The target is a thioesterase from Rhodobacterales, or possibly one domain of it, and the binder is a 66-residue minibinder.

Target sequence: MRQTQKTRSDYRAFSTLTTRWIDNDIYGHMNNAVHYQLFDTAVNGHLLEQGVLDLKLGKTVFLVVETGCQYFKELAFPDIITAGIKVSKLGTSSVTYAVGLFPGEESFAAAQGHFVHVNVNRRTRRPSELSSETIKYLNSLM

Starting binder: NSSDDAQIEELEDILERMERGREHGGALEEYDEEDDEPYVVIYHVDEELFNGLKDSIAEKLRRRQQ

The site centres on a target strand running from L63 to Y71, with a helix carrying Y36 on one side and strand residues such as H114 and V118 on the other. The binder's second strand pairs with it through backbone hydrogen bonds. The binder's first helix reaches the target's G91 to S94, while its second lies along the target loop containing R125, R126 and P127.

Nothing here has been tested at the bench: the structures and all effects on binding are model predictions. Each mutant is made from the running best and compared with it.

## Mutant 1: Y39F, D46L, E59I

With Y39F, D46L and E59I, predicted affinity falls sharply. In the starting binder, Y39 lies across the target's G68 to Q70 and hydrogen-bonds to its H114, while D46 and E59 form salt bridges with the target's R125 and R126. The edits remove a hydroxyl and both acids, but the model cannot place this mutant reliably, so there are no new contacts to compare and no way to divide the blame.

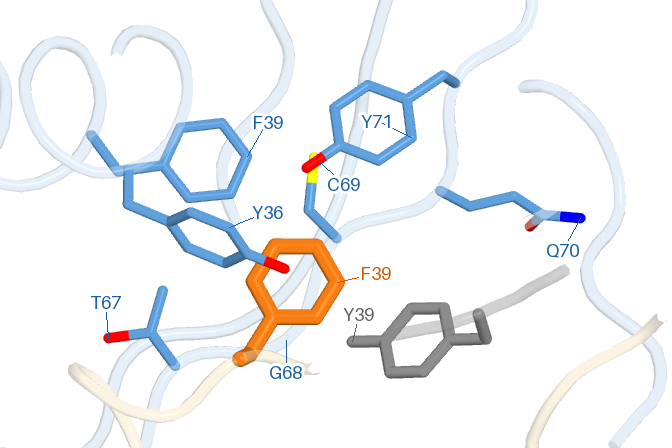
Y39F, overlaid on the earlier design's pose near target Y36 and T67 to Y71, with the old side chain gray, the new one orange and target residues blue. Only one of the repeated predictions is pictured each time, with dashes for its possible hydrogen bonds; the text counts only contacts that most of the models share.

## Mutant 2: I42H

I42H leaves predicted affinity about where it was. This binder strand position loses its packing against target Y36 but keeps its backbone pairing with target T67, which may matter more than the side chain. The salt bridge from binder D32 to target R2 also disappears, at no apparent cost.

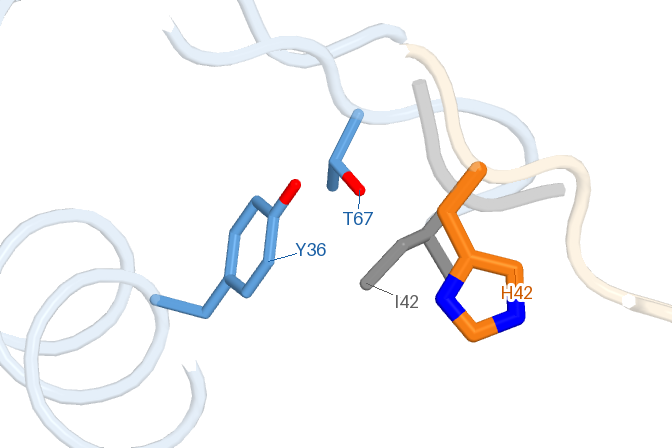
I42H beside target Y36 and T67.

## Mutant 3: R17H, Y43A, G52M

The combination of R17H, Y43A and G52M is expected to hurt. Binder R17, on the first helix, forms a salt bridge with target E66, and Y43 packs against the same glutamate from the strand. Histidine and alanine hardly reach it. The new M52 rests on target R125 and R126, but that plausibly fails to make up for leaving E66 uncovered.

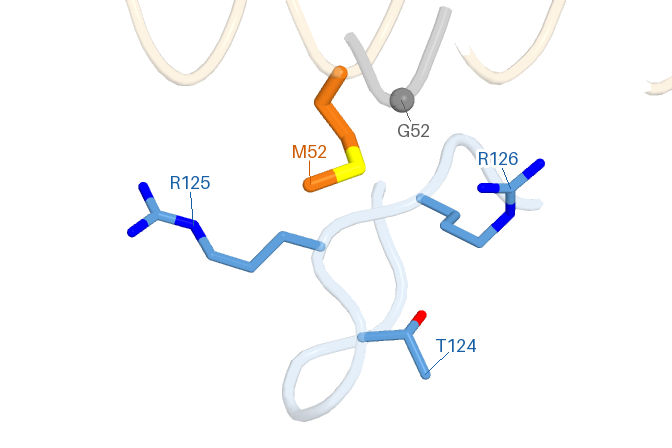
G52M with target T124, R125 and R126.

## Mutant 4: E34D

E34D makes no real difference to predicted binding. The binder's loop glutamate only grazes target R2, and the shorter aspartate has no lasting contact with the target, so there is little to lose.

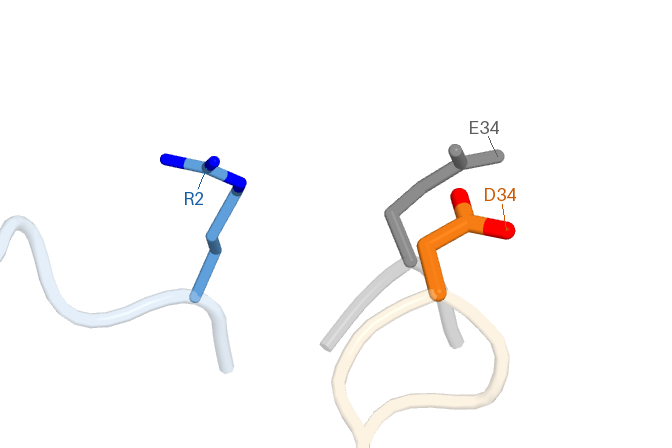
E34D and target R2.

## Mutant 5: I42M

By the model, I42M is about as likely to bind as the running best. Methionine preserves both the packing on target Y36 and the backbone pairing with target T67. Together with I42H, this suggests a position that accepts quite different side chains.

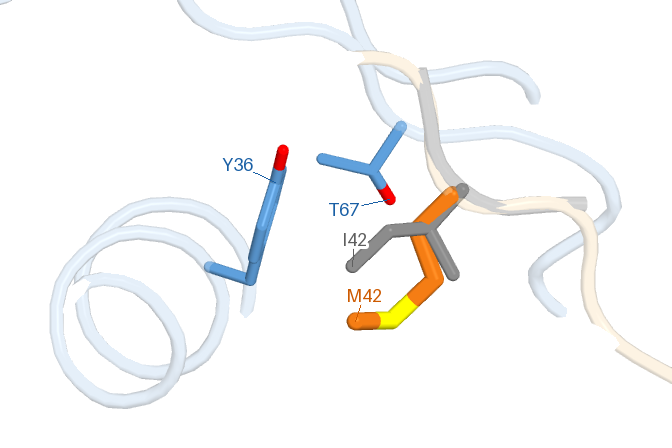
I42M next to target Y36 and T67.

## Mutant 6: I14Q, M18L, E48R

Predicted affinity holds steady with I14Q, M18L and E48R. On the binder's first helix, I14 covers target V65 and V118. Glutamine keeps only V118, but L18, a turn along, now packs on V65 and may compensate. On the second helix, R48 trades the salt bridge with target R125 for a like-charge encounter, though it still packs there and hydrogen-bonds to the backbone of target R123. Gains and losses could be cancelling.

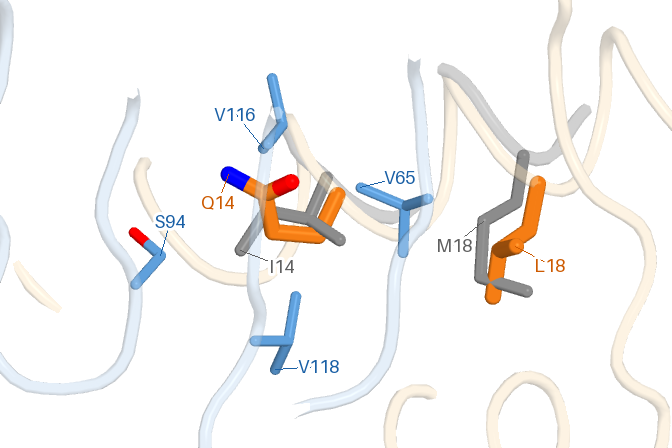
I14Q and M18L facing target V65, S94, V116 and V118.

## Mutant 7: E37D

E37D is expected neither to help nor to hurt. At the start of the binder's pairing strand, aspartate makes the same backbone hydrogen bond to target Q70 and still packs on Q70 and F72. The extra length of glutamate seems unnecessary.

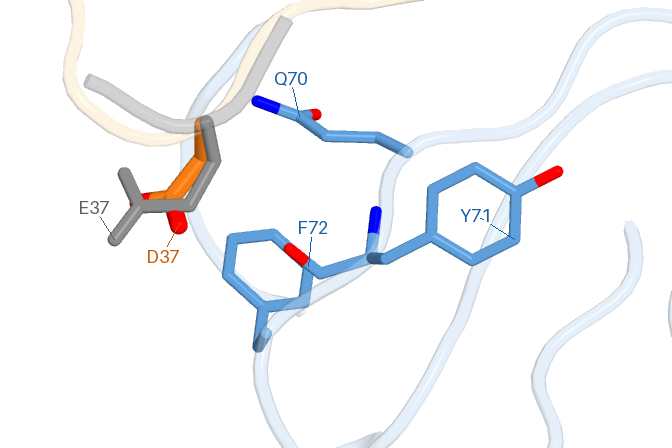
E37D alongside target Q70, Y71 and F72.

## Mutant 8: E48L

With E48L, predicted affinity is essentially unchanged. Leucine still leans on target R125 but cannot form a salt bridge with it. That charge pair appears dispensable, perhaps because binder D46 also pairs with this arginine.

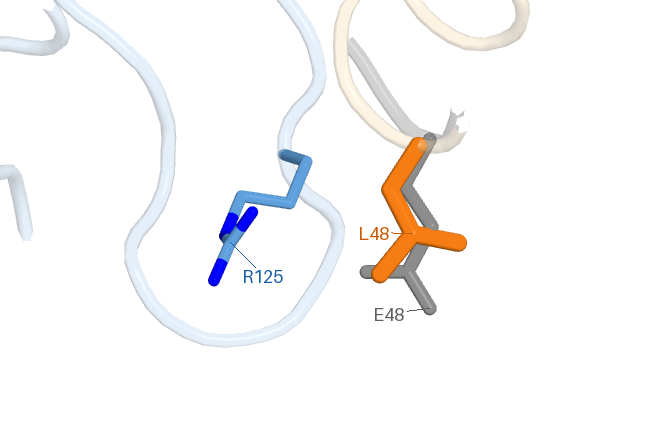
E48L against target R125.

## Mutant 9: D13S, E48M, L49Q

D13S, E48M and L49Q together make the binder far less likely to bind, by the model. Serine gives up the first helix's salt bridge with target K89, and methionine makes only marginal contact with target R125. Q49 still meets target L63, but puts a polar amide where leucine offered a nonpolar partner. Since position 48 has already tolerated substitution, D13S and L49Q are the likelier causes, though neither is isolated.

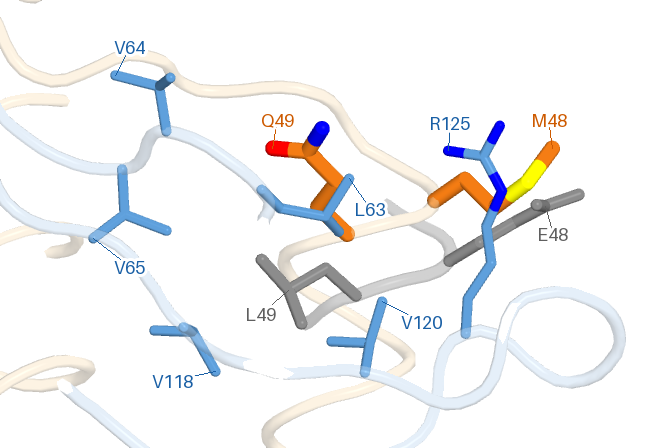
L49Q and E48M near target L63, V65, V118, V120 and R125.

## Mutant 10: E30M, H44F, D55Y

With E30M, H44F and D55Y, predicted affinity rises, and this becomes the running best. On the binder's strand, F44 keeps the backbone pairing with target V65 and the packing on V64 to E66. It gives up histidine's hydrogen bond to target T67, instead packing against T67 and reaching Y36, which binder I42 no longer contacts.

On the second helix, Y55 replaces a salt bridge to target R126 with packing, a common arrangement between an aromatic ring and arginine. M30 has no stable contact with the target. A nonpolar ring in a largely nonpolar patch makes H44F an attractive explanation, but the gain belongs to the three edits as a set, and all are carried forward.

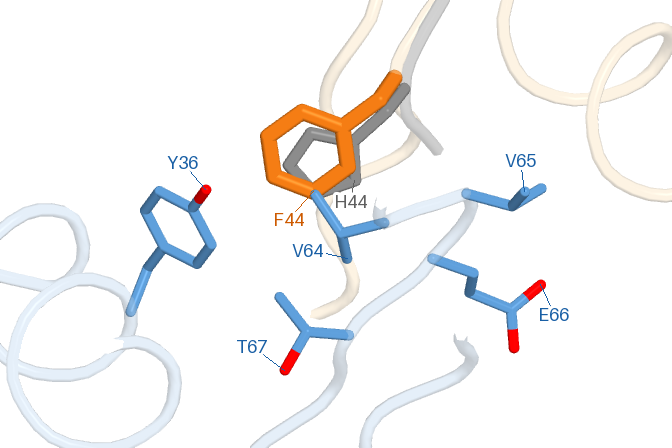
H44F among target Y36 and V64 to T67.

## Mutant 11: R20K, Y39T, L49K

R20K, Y39T and L49K are expected to hurt a great deal. Binder R20 has a salt bridge to target E66 in the running best, which lysine fails to maintain. T39 touches only target G68, losing the tyrosine's broad packing and its hydrogen bonds to G68 and H114. K49 brings a charge up against target L63, and the nearby D46 loses its salt bridge to target R125. Any of these could contribute.

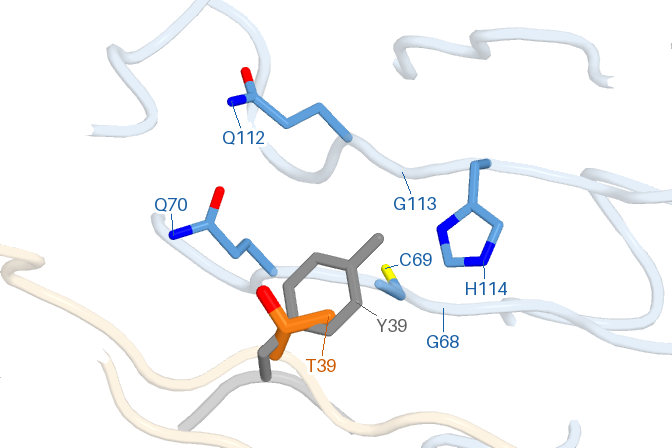
Y39T with target G68 to Q70 and Q112 to H114.

## Mutant 12: I14L, V41L, Y55H

Predicted affinity decreases with I14L, V41L and Y55H. Binder L14 packs on target S94 and V118 but leaves V65, and L41 only brushes the target strand where valine sat against E66. H55 keeps the packing on target R126 and adds a hydrogen bond. The two leucines are as nonpolar as the residues they replace, so if they are responsible, shape is the likely issue.

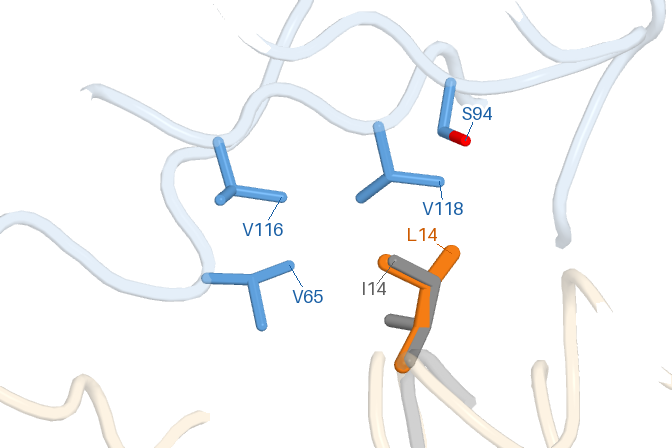
I14L opposite target V65, S94, V116 and V118.

## Mutant 13: P38L

P38L is expected to help, and it is carried forward into the new running best. Proline, near the start of the binder's pairing strand, has only glancing contact with the target and no backbone NH to donate. Leucine makes a backbone hydrogen bond with target Y71 and packs on Y71 and N32. The gain probably comes from this longer strand pairing, the added packing, or both.

Neighbouring binder residues adjust too. E37 gains a hydrogen bond to target Q70 and I42 packs on target A33. Y39 loses its hydrogen bonds to the backbone of target G68 and H114, so those are evidently not essential in this setting.

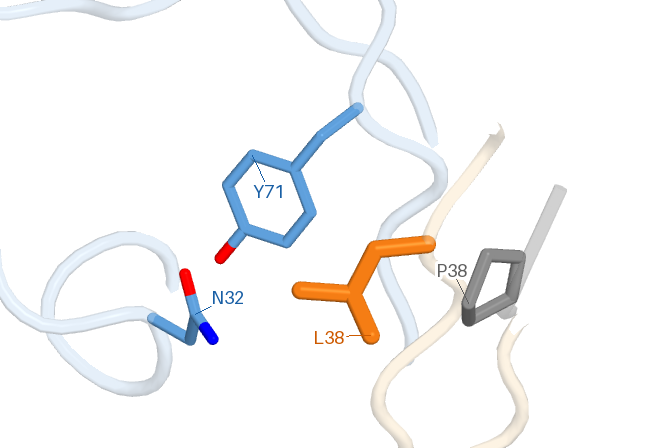
P38L beside target N32 and Y71.

## Mutant 14: V40I, I42L, E48G

V40I, I42L and E48G produce no clear shift in predicted affinity. Both binder strand positions keep their backbone pairing, with target C69 and T67 respectively. I40 lets go of target H35, while L42 exchanges target A33 for Y36 and T67. G48 gives up nearly all contact with target R125, further evidence that this side chain contributes little.

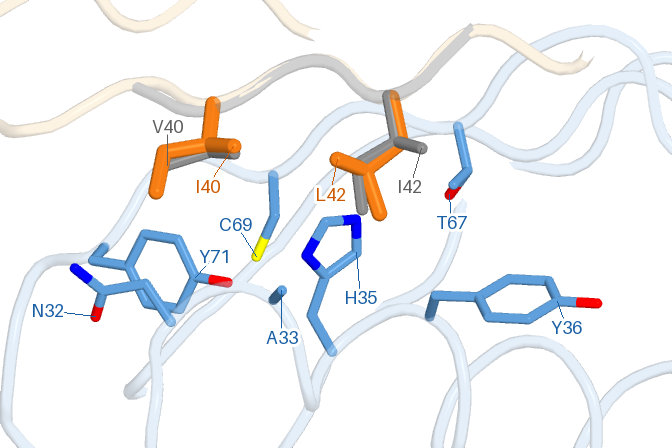
V40I and I42L with target N32, A33, H35, Y36, T67, C69 and Y71.

## Mutant 15: I14N

I14N is less likely to bind, by the model. Asparagine gains a hydrogen bond to target S94 and stays on V118, but loses isoleucine's packing on V65. The polar contact seems a poor exchange for nonpolar cover. Glutamine and leucine at this binder position also lose V65, and the only one of these mutants to hold level has L18 packing there instead.

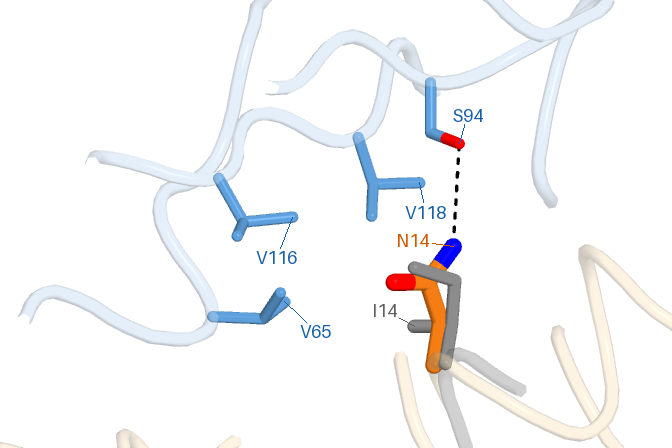
I14N near target V65, S94, V116 and V118.

## Mutant 16: E37I

Predicted affinity hardly moves with E37I. In the running best, binder E37 has a salt bridge to target R2 and a hydrogen bond to target Q70. Isoleucine drops both and retains the packing on target F72. As with E37D, glutamate itself does not appear to be required.

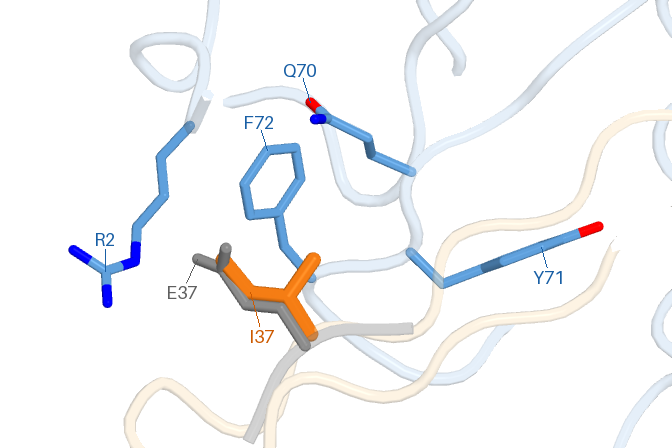
E37I with target R2, Q70, Y71 and F72.

## Mutant 17: Q7E, M30E, V40I

With Q7E, M30E and V40I, predicted affinity falls. Binder Q7 hydrogen-bonds to target E129, and glutamate turns that into a close approach of negative charges. I40 loses packing on target Y71, while the restored E30 gains a salt bridge to target R2. V40I has already appeared in a neutral mutant, so repulsion at position 7 is the leading suspect, although it is not tested alone.

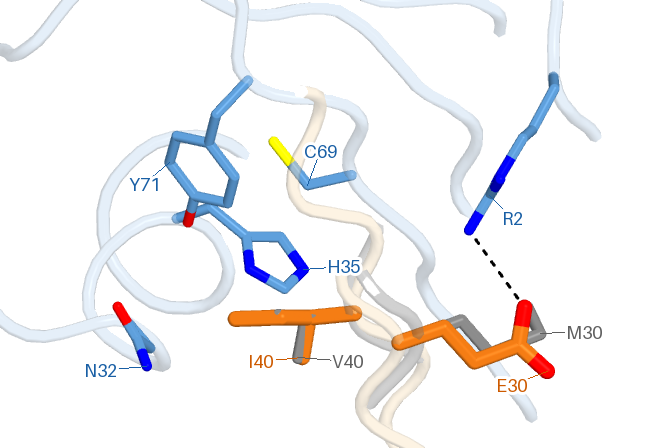
V40I and M30E with target R2, N32, H35, C69 and Y71.

## Mutant 18: L49P

L49P brings a large decrease in predicted affinity. Proline still touches target L63, so the contact at this position does not explain the size of the drop. It is smaller than leucine and lacks the NH used in helical hydrogen bonding, so it may distort the binder's second helix. More distant packing is lost as well, including binder Q7 on target T92 and binder R17 on target V116.

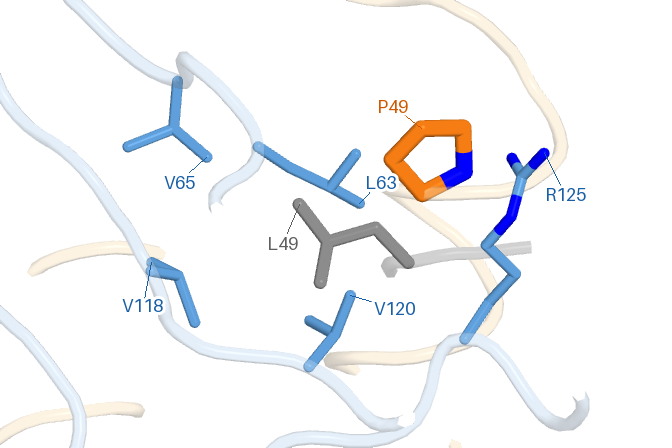
L49P near target L63, V65, V118, V120 and R125.

## Mutant 19: V41T

V41T is expected to hurt. In the running best, this binder strand valine packs on target E66 and G68, whereas threonine keeps only E66. The two residues are similar in shape, so a hydroxyl may simply be a poor substitute for a methyl over the glycine. Leucine also packs poorly here in mutant 12, which suggests that both size and nonpolar character matter.

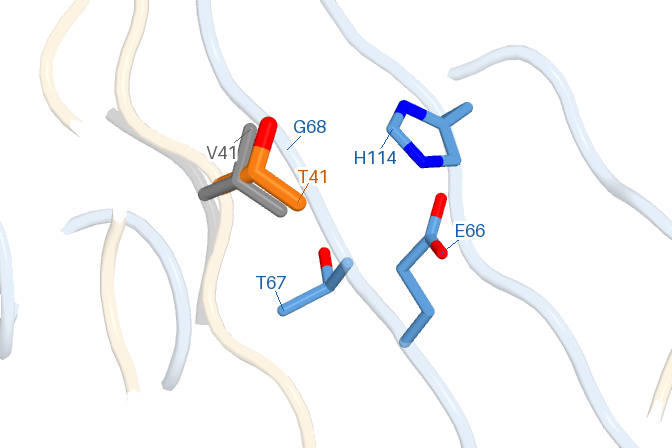
V41T over target E66, T67, G68 and H114.

## What this target wants from a binder

The overall best is mutant 13, which carries E30M, P38L, H44F and D55Y. It has a confidently modelled interface, and its predicted affinity is far higher than that of the starting design.

Final binder: NSSDDAQIEELEDILERMERGREHGGALEMYDEEDDELYVVIYFVDEELFNGLKYSIAEKLRRRQQ

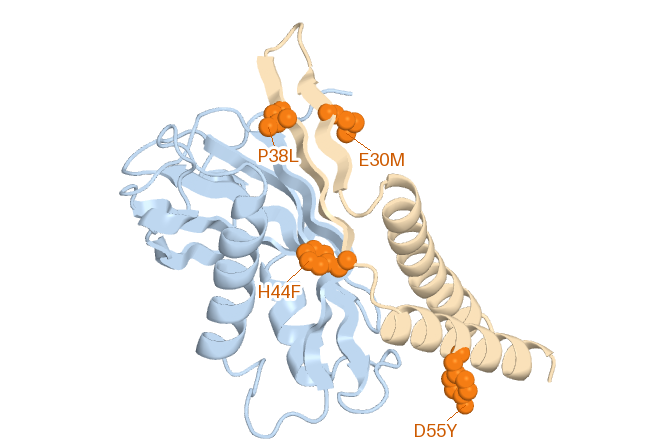
The final complex, with the target pale blue, the binder pale orange and the side chains that differ from the start as orange spheres.

Above all, the predictions favor a well-paired strand, with binder positions 38, 40, 42 and 44 hydrogen-bonded to the backbone of target Y71, C69, T67 and V65. Leucine is preferred to proline at 38, and a small nonpolar valine suits 41. Phenylalanine at 44, against target Y36, and tyrosine at 55, against target R126, are supported only as part of a combined change. Y39 is worth keeping, though both of its replacements come with other edits.

On the binder's helices, the predictions favor isoleucine at 14 over target V65 and V118, and leucine at 49 against target L63. With less direct evidence, they also favor arginines at 17 and 20 facing target E66, and a neutral hydrogen-bonding residue at 7 facing target E129.

Binder positions 34, 37, 42 and 48 tolerate the substitutions that could be assessed, and salt bridges to target R2 come and go with little sign of mattering. The changes to avoid are proline at 38 or 49, asparagine at 14 and threonine at 41, and probably also a polar or charged side chain at 49 or an acid at 7.